The starting design was an antibody Fv (VH and VL, 228 residues) modelled against a mostly helical surface of a Staphylococcus pathogenicity island protein.

Target sequence, possibly a single domain: MTKNIQARVELQLYDLFDQTKFELSELNQSKSLVINGPDSQLIKRGLDISYLQGQKRAIDHIDAILKSYPDEQDFISNFNEYTTKVLNDYDTALQKFKMLEQPTSDYEDILAHHYTLMGQKFIIDSINTTIINQ

Starting design: VH: EVHLLESGGNLVQPGGSLRLSCAASGFSILRFSASWVRQAPGKGLEWVSGVNNPIGIIDYADAVKGRFTITRDNSKNTLYLQMNSLRAEDTAIYYCAKSRFSLFSLTLESWGQGTLVTVSS VL: DIQMTQSPSSLSASVGDRVTITCQASQDIDDDLAWYQQKPGKAPELRIYDATTLQTGVPSRFSGSGSGTDFTFTISSLQPEDIATYYCQQAYSYPYTFGPGTKVDIK

Structure prediction before any mutation:
Amino acid sequence: MTKNIQARVELQLYDLFDQTKFELSELNQSKSLVINGPDSQLIKRGLDISYLQGQKRAIDHIDAILKSYPDEQDFISNFNEYTTKVLNDYDTALQKFKMLEQPTSDYEDILAHHYTLMGQKFIIDSINTTIINQ
Amino acid sequence: EVHLLESGGNLVQPGGSLRLSCAASGFSILRFSASWVRQAPGKGLEWVSGVNNPIGIIDYADAVKGRFTITRDNSKNTLYLQMNSLRAEDTAIYYCAKSRFSLFSLTLESWGQGTLVTVSS
Amino acid sequence: DIQMTQSPSSLSASVGDRVTITCQASQDIDDDLAWYQQKPGKAPELRIYDATTLQTGVPSRFSGSGSGTDFTFTISSLQPEDIATYYCQQAYSYPYTFGPGTKVDIK
């Protein structure tokens, strides 16, 4: 029976990683889409990948915090620091996205960055819910 | 082993209220988009409402807007449909369905067996 | 709202026949089109998504084609277990409307 927060978070990260990896693999499989599919599906695929890679990045980072900080309070403190950074970056990226009036030379980076941070935010929100509920 | 189980369908008078539940297992309700779809007796499928959980958008068909509300209970992995001001034309089997992962489109890959709502005097 | 139509509304065919159902969207929906099979008394089941991609576990006799506004669902060799009503659905934008359905029976 898993009793502490870190063991519960570790189990949740395994589940989240399995789902993220599966969906990335599904998106990676179709070469026919590149040759024959509509260009709008390629754009959607690219943004879906950015989101899922953001999730993977957050999962890997939180897993590194788990391994680095076996003490519960040290883990929570470092997780909260990471959460604050992601949320601040998300707010900045969202404002930059909202202020676009026309395509710029970095438009693709702005889009990809925003969706990557959306993915990171989903993971930190999910893990934070687990921490708070115990 | 994705599974969706609807419940809460009942006989109710016009103007009444019901809350439908959709208990999900084999996936997190928060990770995937989900929808309520209804089917009146002898009729076709009608999309009622849905939540795009990755983006955080909730939408409703015009016929139910203002009367129906989707909510979620993350701790129970359950989606709800609160139905108020029910009308005879709301009589249908209500299905809960899980979407394939996509930020931008909604394709319903897994369906529950449905719960019957009957609105009559 | 995007309106979806289907043709025919019903059909009867013999085992082994090729069956074709068409679906039209009132505006360009790219390939964001799904096909569902609903057997009598059962919940719908996804058969095809993104207009042409078979859902995992779906027999190869099922296929889909089209993009934009005009879409086709084909059963290459009708089997007794294919008796059902078939629905198209646009997955492009809210509200995610269904076609009216096509009832397929065996002669």

Numbering is sequential along each chain. H: and L: mark the binder's heavy and light chains, and unprefixed residues belong to the target.

CDR-H3 lay against the helices, with H:Phe101 on Glu23, Asp48, Tyr51 and Leu52, H:Leu103 on Asp48, Tyr51 and Tyr115, and H:Phe104 on Lys44, Leu47 and Tyr115. In CDR-H1, H:Leu30 and H:Arg31 touched Phe122, and the arginine hydrogen-bonded to Gln19, Thr20 and Gln55. H:Pro54 of CDR-H2 rested on Tyr51, while the CDR-L1 aspartates L:Asp30, L:Asp31 and L:Asp32 met Pro38, Ser40, Gln41 and Lys44.

All structures and outcomes here were computed, and none was measured. Each variant was built on and compared with the reference, meaning the best design up to that point.

After H:L103F, the predicted interface was plausibly much less stable. H:Leu103 had fitted against Asp48, Tyr51 and Tyr115 while its backbone hydrogen-bonded to Asp48. With phenylalanine, the binder could not be placed reliably, which suggested that a rigid ring suited this spot poorly despite being hydrophobic.

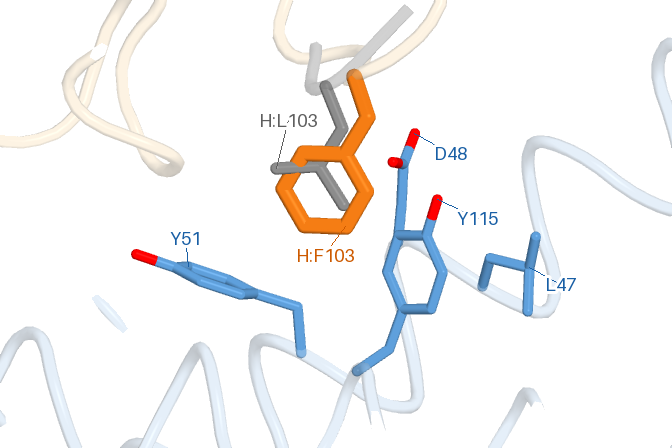
H:L103F near Leu47, Asp48, Tyr51 and Tyr115, with the old side chain gray, the new one orange and target residues blue. Only one of the repeated predictions is pictured each time, with dashes for its possible hydrogen bonds; some don't hold up in repeat predictions, and the text doesn't count them.

L:D32R seemed unfavorable to predicted binding. L:Asp32 had formed a hydrogen bond to Gln41 and a salt bridge with Lys44, whereas arginine put a positive charge beside that lysine. L:Asp50 in CDR-L2 picked up a salt bridge to Lys44, apparently too little to offset the repulsion.

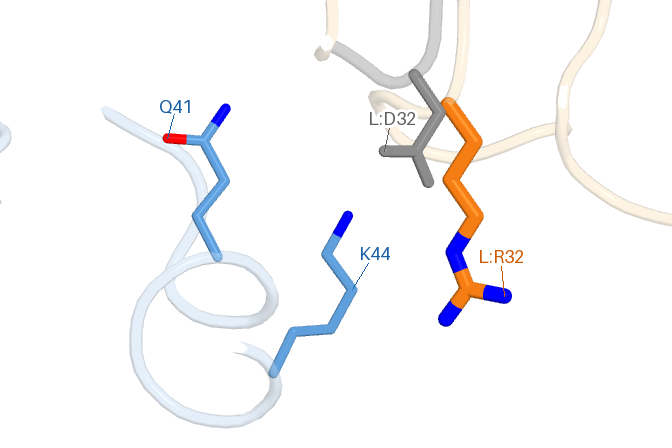
L:D32R with Gln41 and Lys44.

For H:S102Q, computed binding was far lower. H:Ser102, between the packing residues of CDR-H3, had only grazed Asp48, so its contacts did not explain the loss. The variant's placement was uncertain, and the longer glutamine may have crowded the loop or altered its shape.

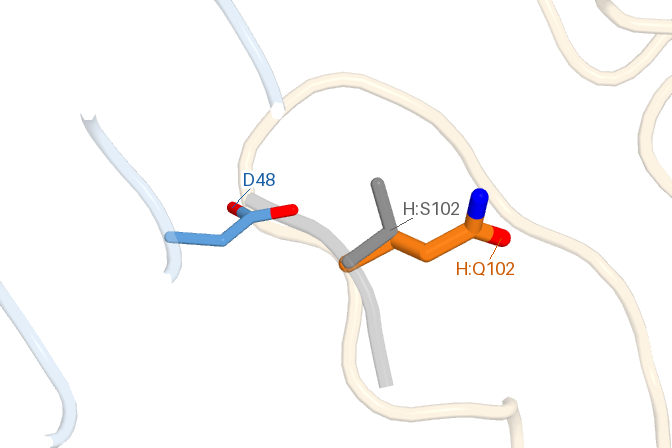
H:S102Q beside Asp48.

H:F32N + H:P54N improved predicted binding and became the reference. H:Phe32 had hardly reached Gln19 and Glu23, but H:Asn32 hydrogen-bonded to Gln19. H:Asn54 kept the proline's packing on Tyr51 and added a hydrogen bond to it. Nearby, H:Arg31 gave up its bonds to Thr20 and Gln55 and settled against Leu16. Small amides seemed to suit these polar partners, though the credit could not be divided between the substitutions.

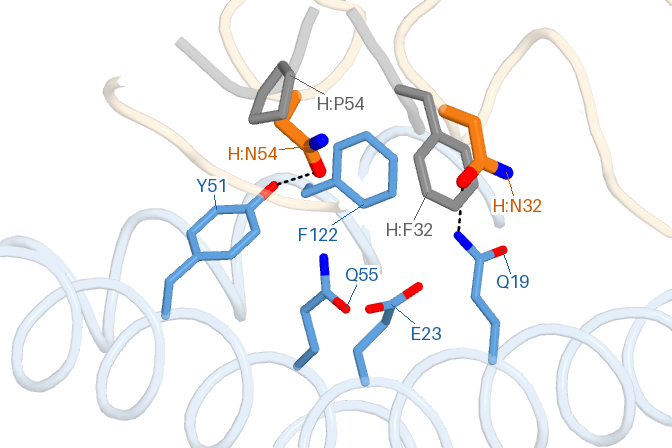
H:F32N + H:P54N with Gln19, Glu23, Tyr51, Gln55 and Phe122.

With H:N53I + H:F104Y, the modelled interface was plausibly far less stable. H:Asn53 in CDR-H2 had merely brushed Phe122, while H:Phe104 had been lodged against Lys44, Leu47, Asp48 and Tyr115. No dependable binding geometry emerged. An extra hydroxyl in that snug site was a possible cause, but the isoleucine could also have disturbed its own loop.

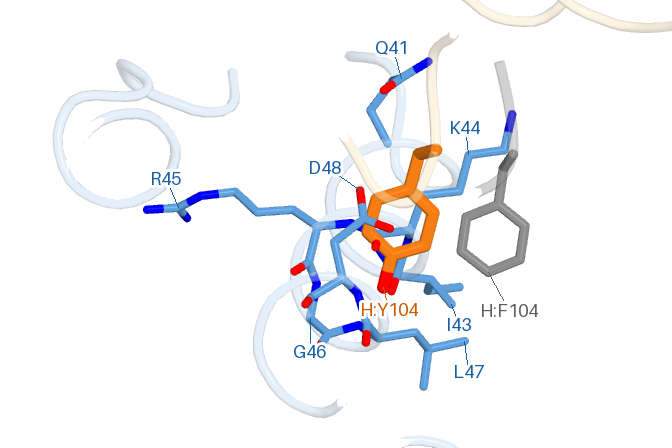
H:F104Y, laid onto the earlier design's pose, with the target stretch from Gln41 to Asp48.

H:N32S + H:F101Y appeared strongly unfavorable in the prediction. Serine shortened the side chain that had bonded to Gln19, and tyrosine added a hydroxyl to the ring lying on Glu23, Asp48, Tyr51 and Leu52. The model found no convincing way to seat this variant, and either substitution might have been responsible.

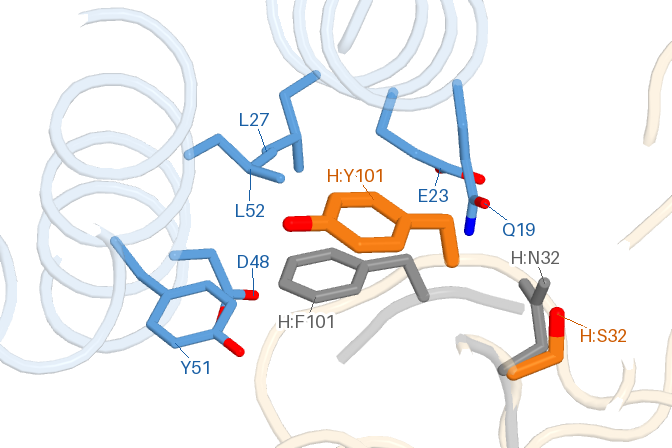
H:N32S + H:F101Y, laid onto the earlier design's pose, near Gln19, Glu23, Asp48, Tyr51 and Leu52.

For H:L103A + L:D30I, expected binding fell steeply. Alanine lacked most of the side chain that had packed on Asp48, Tyr51 and Tyr115, and isoleucine could not make the hydrogen bond from L:Asp30 to Ser40. Both losses were plausible causes, but the complex was too uncertain to show new contacts.

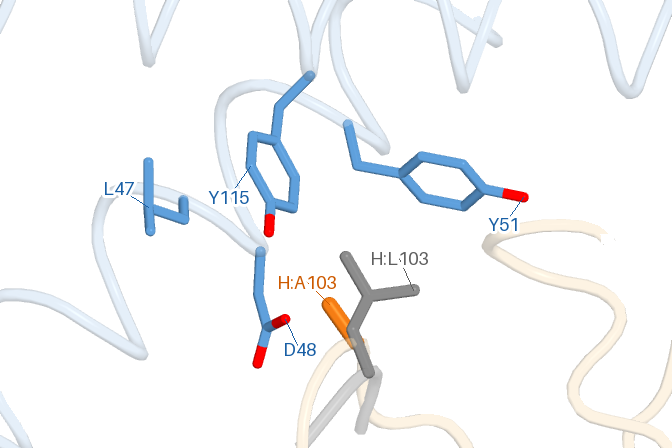
H:L103A with Leu47, Asp48, Tyr51 and Tyr115.

The verdict on H:R31G + H:N54Y was much poorer predicted binding. H:Arg31 had covered Leu16 and Phe122, whereas glycine scarcely touched Gln19 and Phe122. H:Tyr54 stayed on Tyr51, bonding to it through backbone, and reached Phe122, while H:Phe104 lost contact with Asp48. Uncovering the hydrophobic patch may have been costly, although the bulkier H:Tyr54 could have contributed.

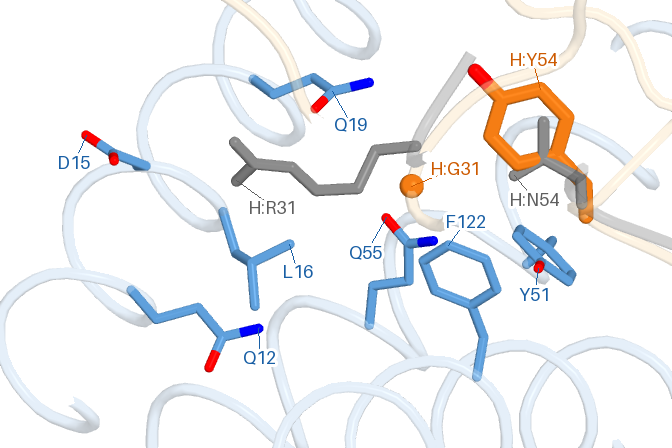
H:R31G + H:N54Y with Gln12, Asp15, Leu16, Gln19, Tyr51, Gln55 and Phe122.

After H:L30F, the computed interface was plausibly as stable as before, and the reference stayed. H:Leu30 had only skimmed Phe122 in that design, and the phenylalanine lay against Ser126 instead. There was room for a ring, but resting it on a small polar residue apparently added little.

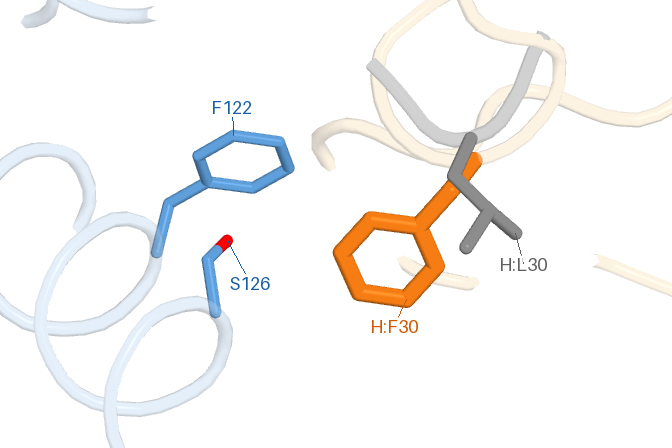
H:L30F with Phe122 and Ser126.

L:D30E seemed inconsequential for predicted binding and was not kept. The longer glutamate preserved the hydrogen bond to Ser40 and added a salt bridge with Lys44. That lysine already had L:Asp32 as a partner, which may be why more charge pairing brought no clear gain.

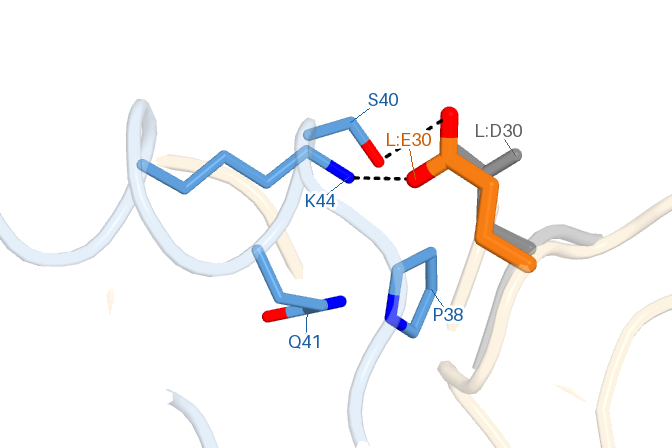
L:D30E with Pro38, Ser40, Gln41 and Lys44.

For H:F104Y alone, modelled binding was far lower. The phenylalanine's packing on Lys44, Leu47, Asp48 and Tyr115 gave way to a complex with no trustworthy arrangement. The hydroxyl perhaps lacked room or a bonding partner. This substitution was enough to account for the earlier result with H:N53I, leaving the isoleucine's own effect unknown.

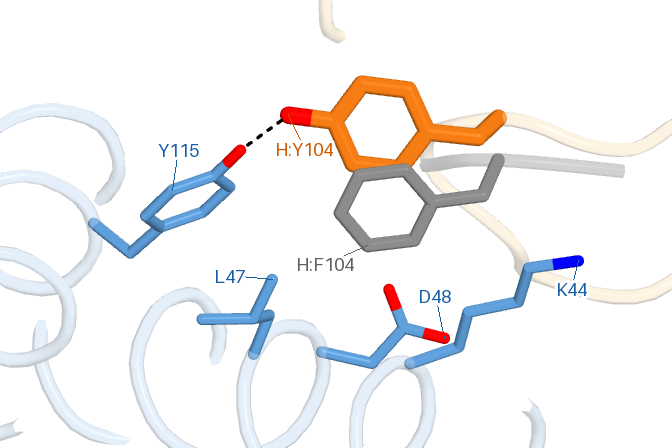
H:F104Y with Lys44, Leu47, Asp48 and Tyr115.

H:R31Y improved predicted binding and was carried into the reference. Like the arginine, H:Tyr31 packed on Leu16 and Phe122, but it also made a hydrogen bond to Gln12 and a backbone one to Gln19. An aromatic ring with a polar tip probably matched this hydrophobic patch and its polar border better. Elsewhere, L:Asp50 came against Gln41 and L:Asp30 lost its bond to Ser40.

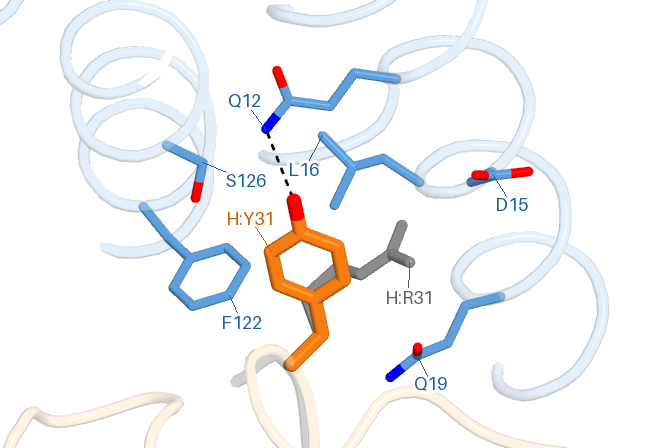
H:R31Y with Gln12, Asp15, Leu16, Gln19, Phe122 and Ser126.

With H:L103R, the predicted interface was plausibly much less stable. Leucine had packed on Tyr51 and Tyr115 and bonded through its backbone to Asp48. Although that aspartate offered an opposite charge, the arginine variant could not be positioned with confidence. Together with the phenylalanine and alanine variants, this pointed to a preference for a medium-sized aliphatic side chain.

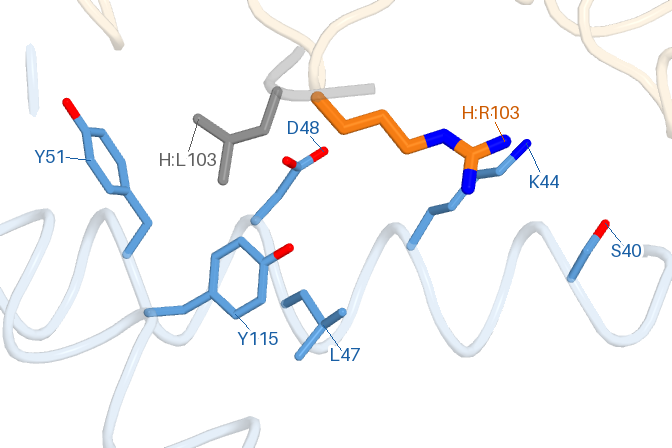
H:L103R, laid onto the earlier design's pose, with Ser40, Lys44, Leu47, Asp48, Tyr51 and Tyr115.

H:S28T + H:L30Y appeared favorable to computed binding and became the reference. Neither old CDR-H1 residue had held a consistent contact, whereas H:Thr28 just reached Asp15 and H:Tyr30 lay on Ser126. Hydrogen bonds also returned from L:Asp30 to Ser40 and from L:Asp32 to Gln41. H:Phe30 had touched Ser126 without benefit in an earlier reference, so that contact alone did not explain the gain. The hydroxyl, the threonine or a slight reseating of the Fv might have helped.

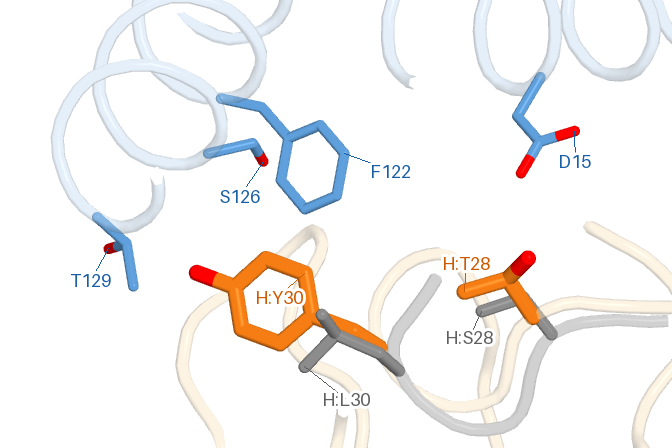
H:S28T + H:L30Y with Asp15, Phe122, Ser126 and Thr129.

For H:F104L + L:D32S, predicted binding was far lower. H:Leu104 made only glancing contact with Leu47 and Tyr115, where the ring had packed on both and on Lys44 and Asp48. L:Ser32 lost the bond to Gln41 and replaced the Lys44 salt bridge with a hydrogen bond. Both substitutions thinned the contacts around Lys44, and both may have mattered.

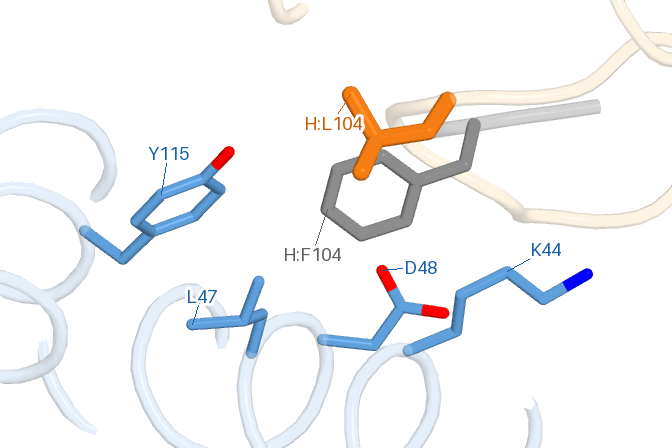
H:F104L with Lys44, Leu47, Asp48 and Tyr115.

H:I55V + L:D31A left expected binding essentially unaffected, so the reference stood. Valine dropped the faint contact between H:Ile55 of CDR-H2 and Met118. L:Ala31 gave up the aspartate's hydrogen bond to Gln41 but packed on Pro38 and Gln41. Neither the methionine contact nor that bond seemed essential.

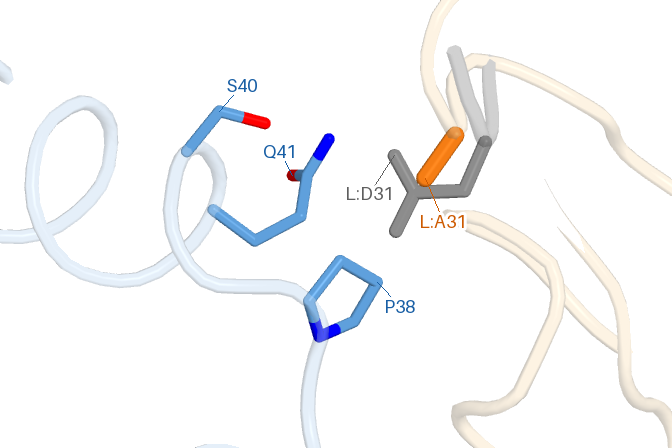
L:D31A with Pro38, Ser40 and Gln41.

After H:F101Y + L:D31V, the modelled interface was plausibly far less stable. H:Tyr101 stayed on Glu23, Tyr51 and Leu52 but left Asp48. L:Val31 traded the Gln41 hydrogen bond for packing on Pro38 and Gln41, and L:Asp30 lost a salt bridge it had been making with Lys44. Since L:Ala31 had made similar contacts without evident harm, and both H:F101Y variants fared badly, the tyrosine was the likelier cause, though it was never tested alone.

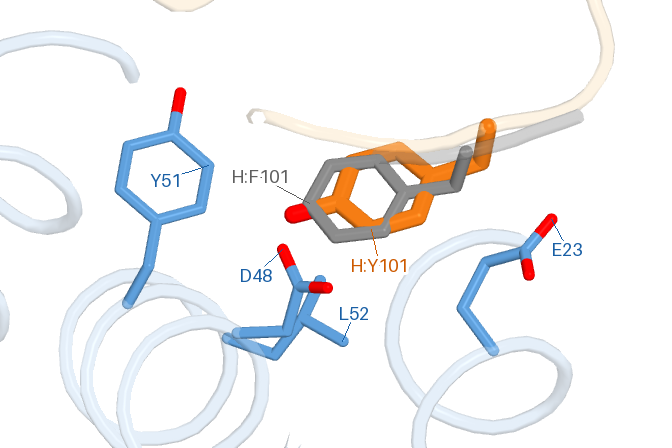
H:F101Y with Glu23, Asp48, Tyr51 and Leu52.

The best design overall carried H:S28T + H:L30Y + H:R31Y + H:F32N + H:P54N. It was predicted to bind far better than the start, with moderate confidence in the modelled interface.

Final design: VH: EVHLLESGGNLVQPGGSLRLSCAASGFTIYYNSASWVRQAPGKGLEWVSGVNNNIGIIDYADAVKGRFTITRDNSKNTLYLQMNSLRAEDTAIYYCAKSRFSLFSLTLESWGQGTLVTVSS VL: DIQMTQSPSSLSASVGDRVTITCQASQDIDDDLAWYQQKPGKAPELRIYDATTLQTGVPSRFSGSGSGTDFTFTISSLQPEDIATYYCQQAYSYPYTFGPGTKVDIK

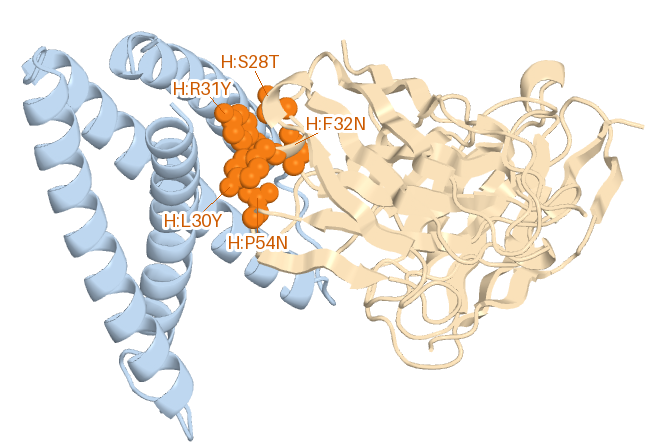
The whole final complex, with the target pale blue, the binder pale orange and side chains that differ from the start as orange spheres.

The predictions favored an unchanged CDR-H3 core: H:Phe101 against Tyr51 and Leu52, a small H:Ser102, H:Leu103 against Tyr51 and Tyr115 with its backbone bonded to Asp48, and H:Phe104 on Leu47 and Tyr115. They also favored acidic CDR-L1 residues facing Lys44, particularly L:Asp32, with more latitude at L:30 (glutamate) and L:31 (alanine).

The predicted gains came from CDR-H1 and CDR-H2. The clearest was H:Tyr31, covering Leu16 and Phe122 while bonding to Gln12 and Gln19. H:Asn32 and H:Asn54 were favored as a pair, offering small amides to Gln19 and Tyr51, as were H:Thr28 and H:Tyr30 near Asp15 and Ser126. The models argued against a positive charge beside Lys44, glutamine at H:102, a ring or charge at H:103, and a hydroxyl on H:Phe104. Less certainly, because these changes came only in pairs, they disfavored tyrosine at H:101 and smaller side chains at H:31, H:103 or H:104.